# Antibody substitutions at a helical face of HPr

An arginine projecting from a helix marked the binding site on HPr, a phosphocarrier protein from Bacillaceae. In the starting antibody Fv, acidic, aromatic and polar side chains surrounded it. All structures and outcomes described here were computed, and none was measured experimentally.

Target: MIERQITISIENGLHARPAAELVKKLNQFKSTVSFYDGEKKINPKSVLSMMTSSIKQGQTIRVVVDGIDEEETMDWLTNNL

Starting Fv: VH: EVQLVQSGAEVKKPGASVKVSCKASGYTSNGFFMYWVRQAPGQGLEWIGEIFFLIGLLNFNEKFKSRATLTVDTSTSTAYLELSSLRSEDTAVYYCARDDDDIYWGQGTLVTVSS VL: DIQMTQSPSSLSASVGDRVTITCKASQNIYFFLAWFQQKPGKAPKGLIRSADTLVSGVPSRFSGSGSGTDFTLTISSLQPEDFATYYCQQNNSYPQTFGQGTKVEIK

The predicted pose of the binder on its target:
Amino acid sequence: MIERQITISIENGLHARPAAELVKKLNQFKSTVSFYDGEKKINPKSVLSMMTSSIKQGQTIRVVVDGIDEEETMDWLTNNL
Amino acid sequence: EVQLVQSGAEVKKPGASVKVSCKASGYTSNGFFMYWVRQAPGQGLEWIGEIFFLIGLLNFNEKFKSRATLTVDTSTSTAYLELSSLRSEDTAVYYCARDDDDIYWGQGTLVTVSS
Amino acid sequence: DIQMTQSPSSLSASVGDRVTITCKASQNIYFFLAWFQQKPGKAPKGLIRSADTLVSGVPSRFSGSGSGTDFTLTISSLQPEDFATYYCQQNNSYPQTFGQGTKVEIK
């Protein structure tokens, strides 16, 4: 299990379509992924969970990745958020 | 397998409105985007807008925002595009598309606006 | 609006050729790019989403790469059914926009 804080660089944040694309991408990884906006847990492998979040550009979230491919998953997230 | 079936071709006069339907059949998910794209004869593709079914989140191309209405009827799994104040430049094939695990497109609906 | 510029506008190729098509965004769109194929009189068909992810049922001869502003669609060995017009689309920013298209023709 690895944990990292990531500041969202995506210019328009994680709104509707970008959030849906992220969900598709993350479902290719085997690891469990969780985003935390303060105490709020967001499942980035769930379109519904992502659509009900409001993660914006410049926001720092806590990311937790746990699984056999956790290093690859976290590297991808760090480079693409 | 998801199939999107659109309503038939329409011929309209300038100033009228058109309402195009897009019915999903087969597998359905509550968490997907339905979006609309048009293509004028011999031209490229132009995005009109989208709706996220479950929570009704709407996003429009500003070009269409004042004339376009996107709605859904979840009981019939049908999405609608209504475009008002039609002009001759609105002549195009209108496509619905569903974006979830895969990308599915309707067959297209030709809307012709002429005097 | 984000302008998407495809190169080339058209190309001629033979069956078996390797074909590359590029798409350039006027500003950073990260990985939020899709590729579509369209044949005359038909609806577009999704090929690639998220820059490099193959849509289900699409042959593996199709691949996508790139991030930021520069993206490439590659067909490793062109088949008769691949003669079509190809479009890129960004879905990073509203309005979502398409490239002008690249027509792939028989040589």

Binder residues are marked HC (heavy chain) or LC (light chain) and numbered sequentially along each chain; unmarked residues belong to the target. The arginine, R17, formed salt bridges with HC E50 and HC D99. On one side, HC loops covered hydrophobic V47, L48 and M51. On the other, the LC met charged E21, K24 and K25. Each mutant was compared with the reference, the best design up to that point.

## 1. HC Y35W and HC F52Y

With HC Y35W and HC F52Y, the Fv was predicted to bind equally well. The larger HC W35 rested against R17, which the tyrosine had only grazed, while HC Y52 kept the phenylalanine's contacts with V47 and M51. Both positions stayed aromatic, which may explain the tolerance. Neither substitution was retained.

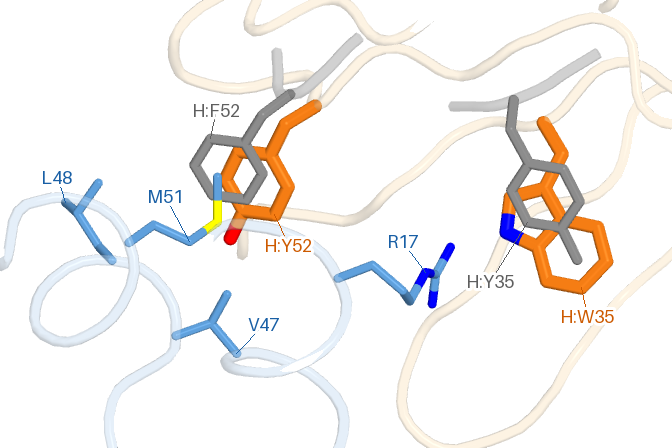
HC F52Y and HC Y35W near R17, V47, L48 and M51, with old side chains gray, new ones orange and target residues blue. Dashes in these pictures mark polar contacts in a single prediction; some don't hold up in repeat predictions, and the text doesn't count them.

## 2. HC F33P and HC E50D

HC F33P with HC E50D was expected to weaken binding greatly. In the reference, HC F33 lay against A16, R17, A20 and M51, and HC E50 paired with R17. The mutant could not be placed reliably and was dropped. Losing the aromatic ring, constraining the backbone with proline and shortening the acid could each have contributed.

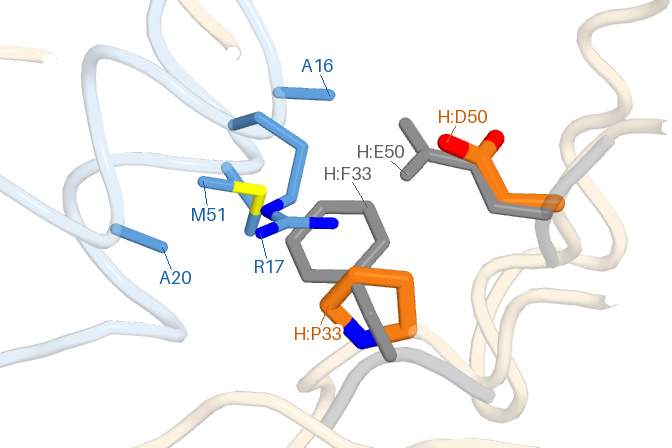
HC F33P and HC E50D overlaid on the reference pose, with A16, R17, A20 and M51.

## 3. HC F33Y and LC S50D

For predicted binding, HC F33Y with LC S50D was detrimental. The first added a hydroxyl to the ring beside A20 and M51. The second replaced a serine that hydrogen-bonded to E21 and touched K25. An aspartate there might repel E21, but no dependable pose was available to check this. The reference stood.

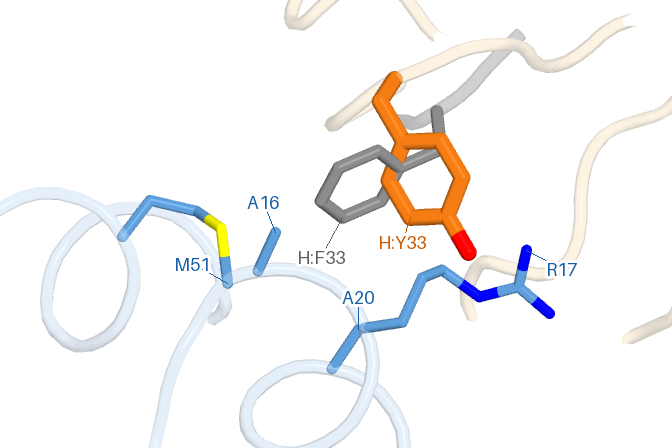
HC F33Y overlaid on the reference pose, with A16, R17, A20 and M51.

## 4. HC I55L and LC N91D

HC I55L with LC N91D tied with the reference in computed binding. HC I55 had leaned on M51, whereas leucine only brushed L48, M51 and T52. LC D91 gained a salt bridge to R17 but placed negative charge near E21, the asparagine's hydrogen-bond partner, so the effects may have cancelled. LC Y30 also lost contacts with S9 and I10. The pair was not kept.

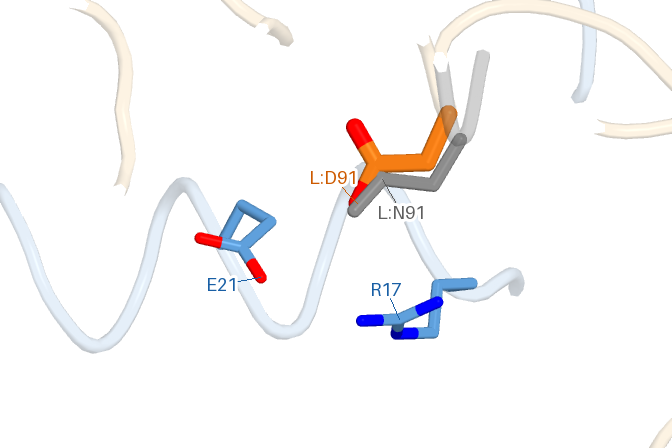
LC N91D with R17 and E21.

## 5. HC E50I and LC S50Y

Under HC E50I and LC S50Y, modelled affinity hardly moved. Uncharged isoleucine gave up the R17 salt bridge, and LC Y50 met Q28 instead of E21 and K25. The Fv adopted a different pose, so the tie said little about those contacts in the original arrangement. The reference was unchanged.

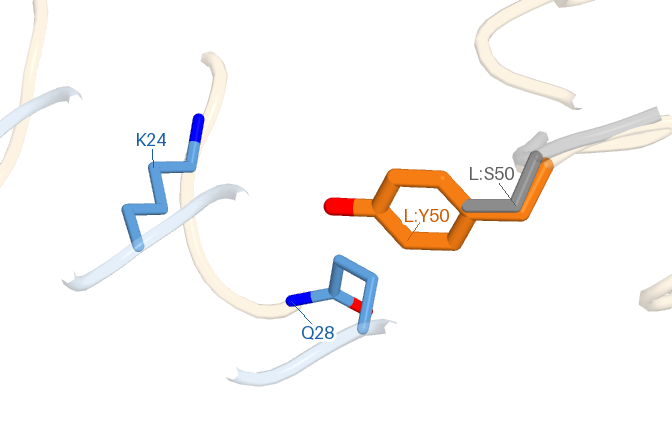
LC S50Y with K24 and Q28, the reference overlaid on the new pose.

## 6. HC F52E and HC D99Y

HC F52E with HC D99Y made predicted binding neither stronger nor weaker. HC E52 retained V47 but lost M51, and HC Y99 exchanged the aspartate's R17 salt bridge for packing and a hydrogen bond at Q28. The pose again differed, and its new contacts may have offset the losses. Neither substitution was carried forward.

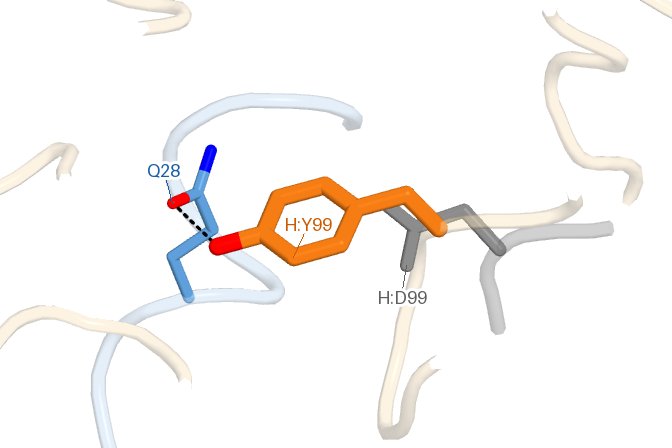
HC D99Y with Q28, the reference overlaid on the new pose.

## 7. HC F33Y and LC Y30I

With HC F33Y and LC Y30I, the Fv was expected to bind about as well. HC Y33 kept only M51, and LC I30 lacked the tyrosine's hydrogen bonds to the S9 and E11 backbone. The HC E50 bridge to R17 also disappeared. New packing of HC F52 and HC I55 against T52 possibly compensated, and the reference remained.

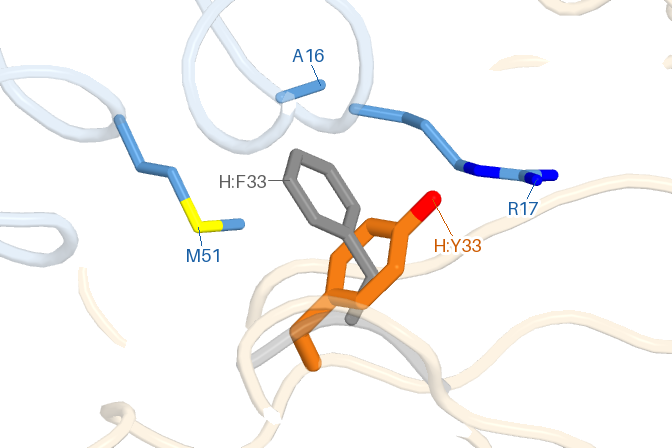
HC F33Y with A16, R17 and M51, the reference overlaid on the new pose.

## 8. HC F33Y and LC S93I

HC F33Y with LC S93I was predicted to leave binding essentially unchanged. HC Y33 held none of the phenylalanine's contacts steadily, LC I93 lost the serine's marginal contact with N12, and HC E50 again parted from R17. The contacts did not explain why these losses were tolerated. The mutant was set aside.

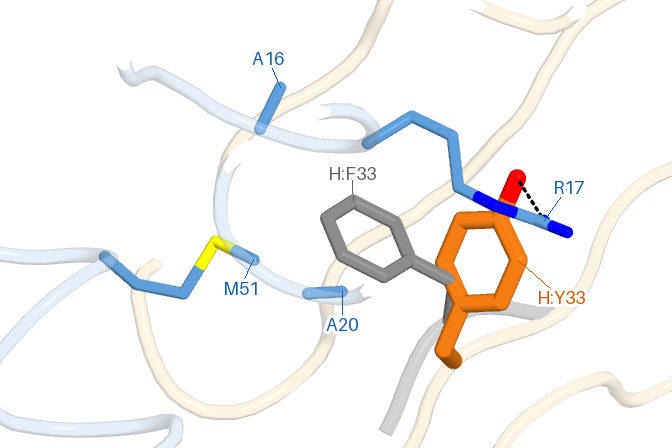
HC F33Y with A16, R17, A20 and M51.

## 9. LC D52E and LC T53H

For modelled binding, LC D52E with LC T53H was detrimental. LC D52 had formed a salt bridge with K25, and LC T53 had hydrogen-bonded to K25 and Q28. Neither replacement engaged the target steadily. Since glutamate preserved the charge, this polar patch probably depended on side-chain length and shape as well. Both substitutions were discarded.

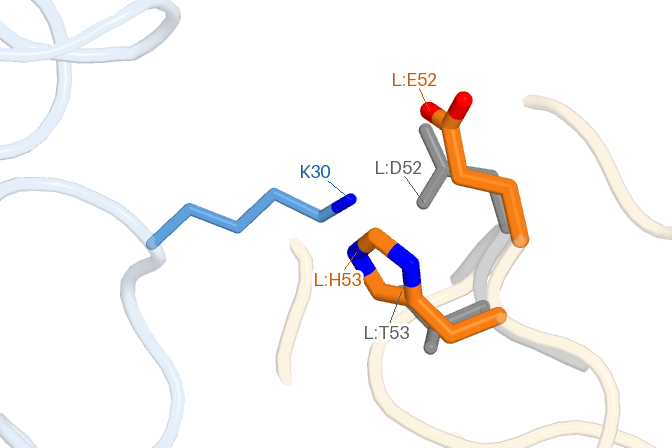
LC T53H and LC D52E with target K30, the reference overlaid on the new pose.

## 10. HC E50Q and LC N91H

Against HC E50Q with LC N91H, the reference kept the advantage in predicted binding. Neutral HC Q50 lost the R17 salt bridge. LC N91 had touched R17 and hydrogen-bonded to E21, whereas LC H91 made a backbone hydrogen bond to K25 in a different pose. Disturbing R17's partners on both chains may have unseated the Fv.

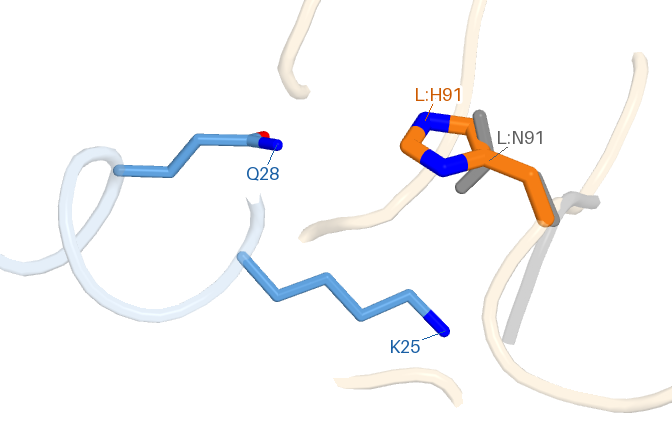
LC N91H with K25 and Q28, the reference overlaid on the new pose.

## 11. HC I55L and LC R49H

Under HC I55L and LC R49H, computed affinity rose sharply. The framework residue LC R49 had paired with E21 but held its positive charge close to K24. Histidine, smaller and mostly neutral, still lay against K24, which gained a salt bridge with HC D99 while losing a backbone hydrogen bond from HC D100. HC L55 exchanged packing against M51 for glancing contacts with L48, M51 and T52.

Relief of repulsion at K24 was a plausible cause, since HC I55L had also appeared in the neutral mutant 4, although neither substitution was tested alone. This mutant became the reference.

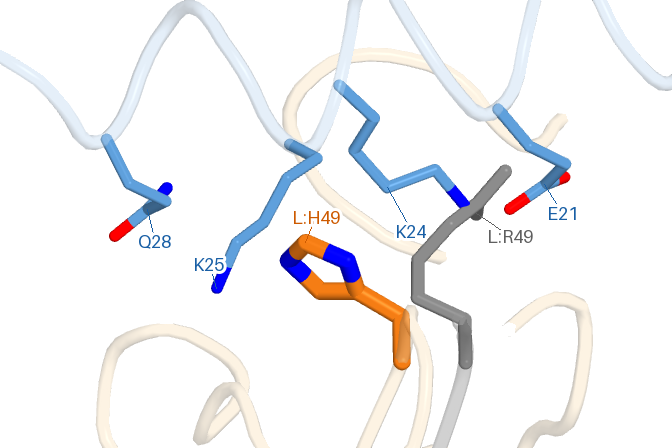
LC R49H with E21, K24, K25 and Q28.

## 12. LC Y30W and LC F32L

The predicted effect of LC Y30W with LC F32L was neither stronger nor weaker binding. LC W30 still covered I10 and E11 but hydrogen-bonded to S9 instead of the E11 backbone. The smaller LC L32 kept P18 and E21 and lost I10. Broadly preserved coverage may explain the tie, and neither was adopted.

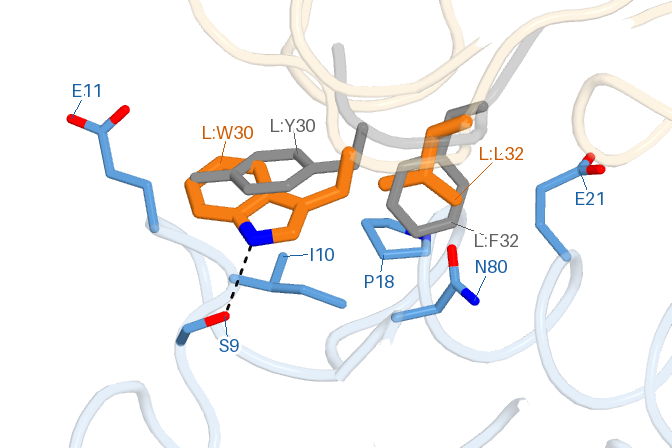
LC Y30W and LC F32L with S9, I10, E11, P18, E21 and N80.

## 13. LC Y30V and LC S50R

With LC Y30V and LC S50R, the modelled Fv bound equally well. LC V30 touched N80 instead of I10 and E11. LC R50 kept the serine's K25 contact, reached K24 and formed a salt bridge with E21, while HC D101 replaced HC D99 as K24's acidic partner. Gains on the helix perhaps balanced losses at the loop. The reference stood.

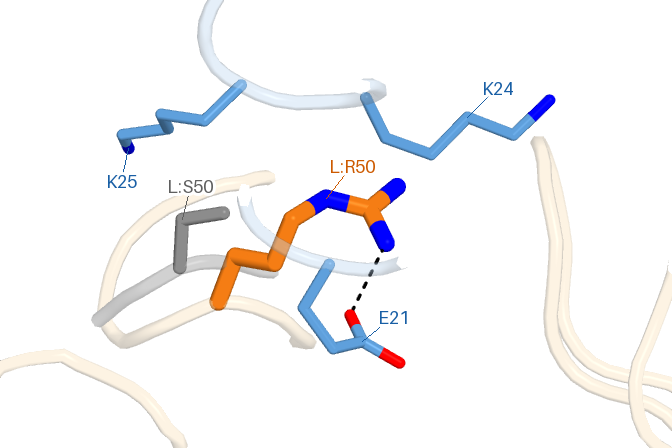
LC S50R with E21, K24 and K25.

## 14. LC F31Y and LC F32I

LC F31Y with LC F32I was expected to weaken binding. LC F31 had covered W76 and N80, and LC F32 had covered I10, P18 and E21. In a changed pose, LC Y31 met target F29, D69 and E72, while LC I32 met Q28, F29 and W76. The paired phenylalanines apparently suited the original surface better and were kept.

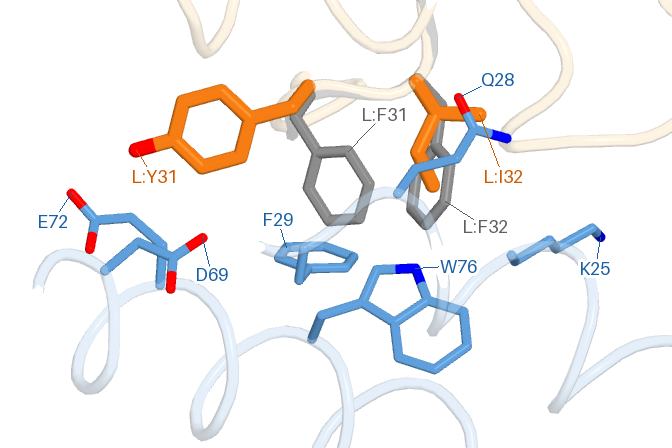
LC F31Y and LC F32I with Q28, F29, D69, E72 and W76, the reference overlaid on the new pose.

## 15. HC G31D and LC H49R

For computed binding, HC G31D with LC H49R was detrimental. HC D31, like glycine, only grazed V47. The restored arginine regained E21 but again brought positive charge beside K24, whose salt bridge with HC D99 vanished. This supported the proposed repulsion, although a contribution from HC G31D was not excluded. The pair was rejected.

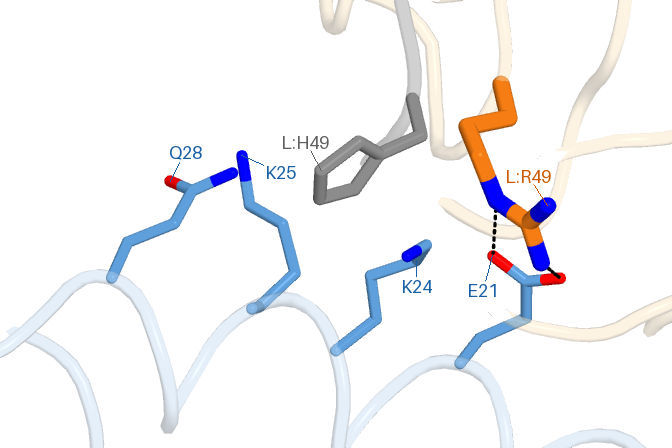
LC H49R with E21, K24, K25 and Q28.

## 16. LC V55L and LC N92A

LC V55L with LC N92A had the advantage over the reference in predicted binding. Neither residue at LC 55 contacted the target steadily. LC A92 lost the asparagine's backbone hydrogen bond to N12 and merely brushed P18, while LC N91 lost its R17 packing and E21 hydrogen bond. The contacts did not account for the gain. Both substitutions entered the reference.

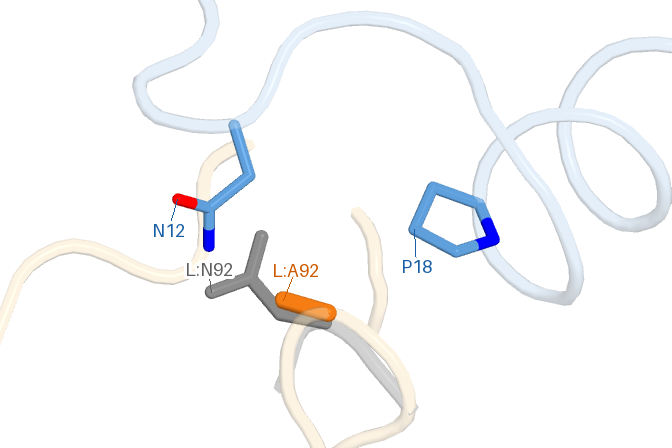
LC N92A with N12 and P18.

## 17. HC G31E and HC F53V

Under HC G31E and HC F53V, predicted affinity moved upward. HC E31 skimmed V47 and L48, where glycine had skimmed only V47, and neither residue at HC 53 made lasting contact. An indirect effect on loop shape was possible, but the contacts offered no clear explanation. Both substitutions were retained.

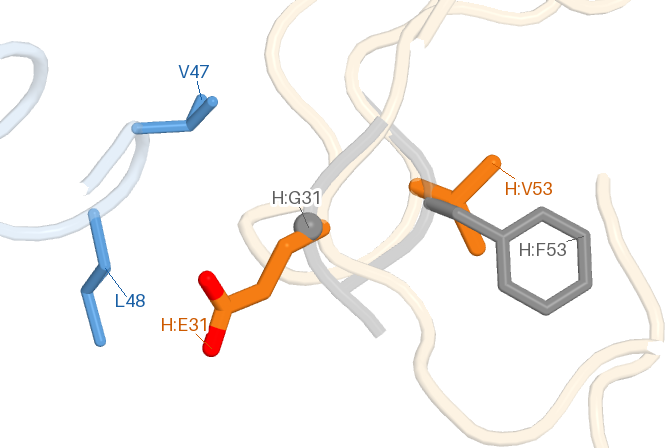
HC G31E and HC F53V with V47 and L48.

## The resulting design and the target's preferences

Mutant 17 was the best design overall and was predicted to bind far better than the start, with a confidently modelled interface. It carried HC G31E, HC F53V, HC I55L, LC R49H, LC V55L and LC N92A.

Final Fv: VH: EVQLVQSGAEVKKPGASVKVSCKASGYTSNEFFMYWVRQAPGQGLEWIGEIFVLLGLLNFNEKFKSRATLTVDTSTSTAYLELSSLRSEDTAVYYCARDDDDIYWGQGTLVTVSS VL: DIQMTQSPSSLSASVGDRVTITCKASQNIYFFLAWFQQKPGKAPKGLIHSADTLLSGVPSRFSGSGSGTDFTLTISSLQPEDFATYYCQQNASYPQTFGQGTKVEIK

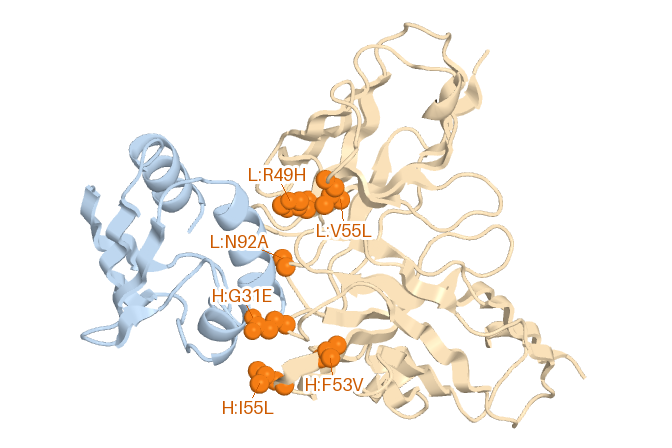
The final complex, with the target pale blue, the binder pale orange and side chains that differ from the start as orange spheres.

The predictions favored surrounding R17 with acids at HC 50 and HC 99 and aromatic rings at HC 33, HC 35 and LC 94. Hydrophobic side chains at HC 52, HC 54 and HC 55 covered V47, L48 and M51, while phenylalanines at LC 31 and LC 32 covered the surface around W76 and P18. Some mutants tied despite losing R17 salt bridges, so not every contact appeared essential, and LC 30 tolerated varied side chains.

At the target's lysines, the predictions favored a mostly neutral histidine at LC 49, with HC D99 reaching K24, and short polar residues, LC D52 and LC T53, facing K25. They disfavored arginine at LC 49, enlarging LC 52 and LC 53 together, replacing LC F31 and LC F32 together, and altering HC E50 alongside LC N91H or, especially, HC F33P. Because every mutant carried paired substitutions, preferences at single positions remained inferences.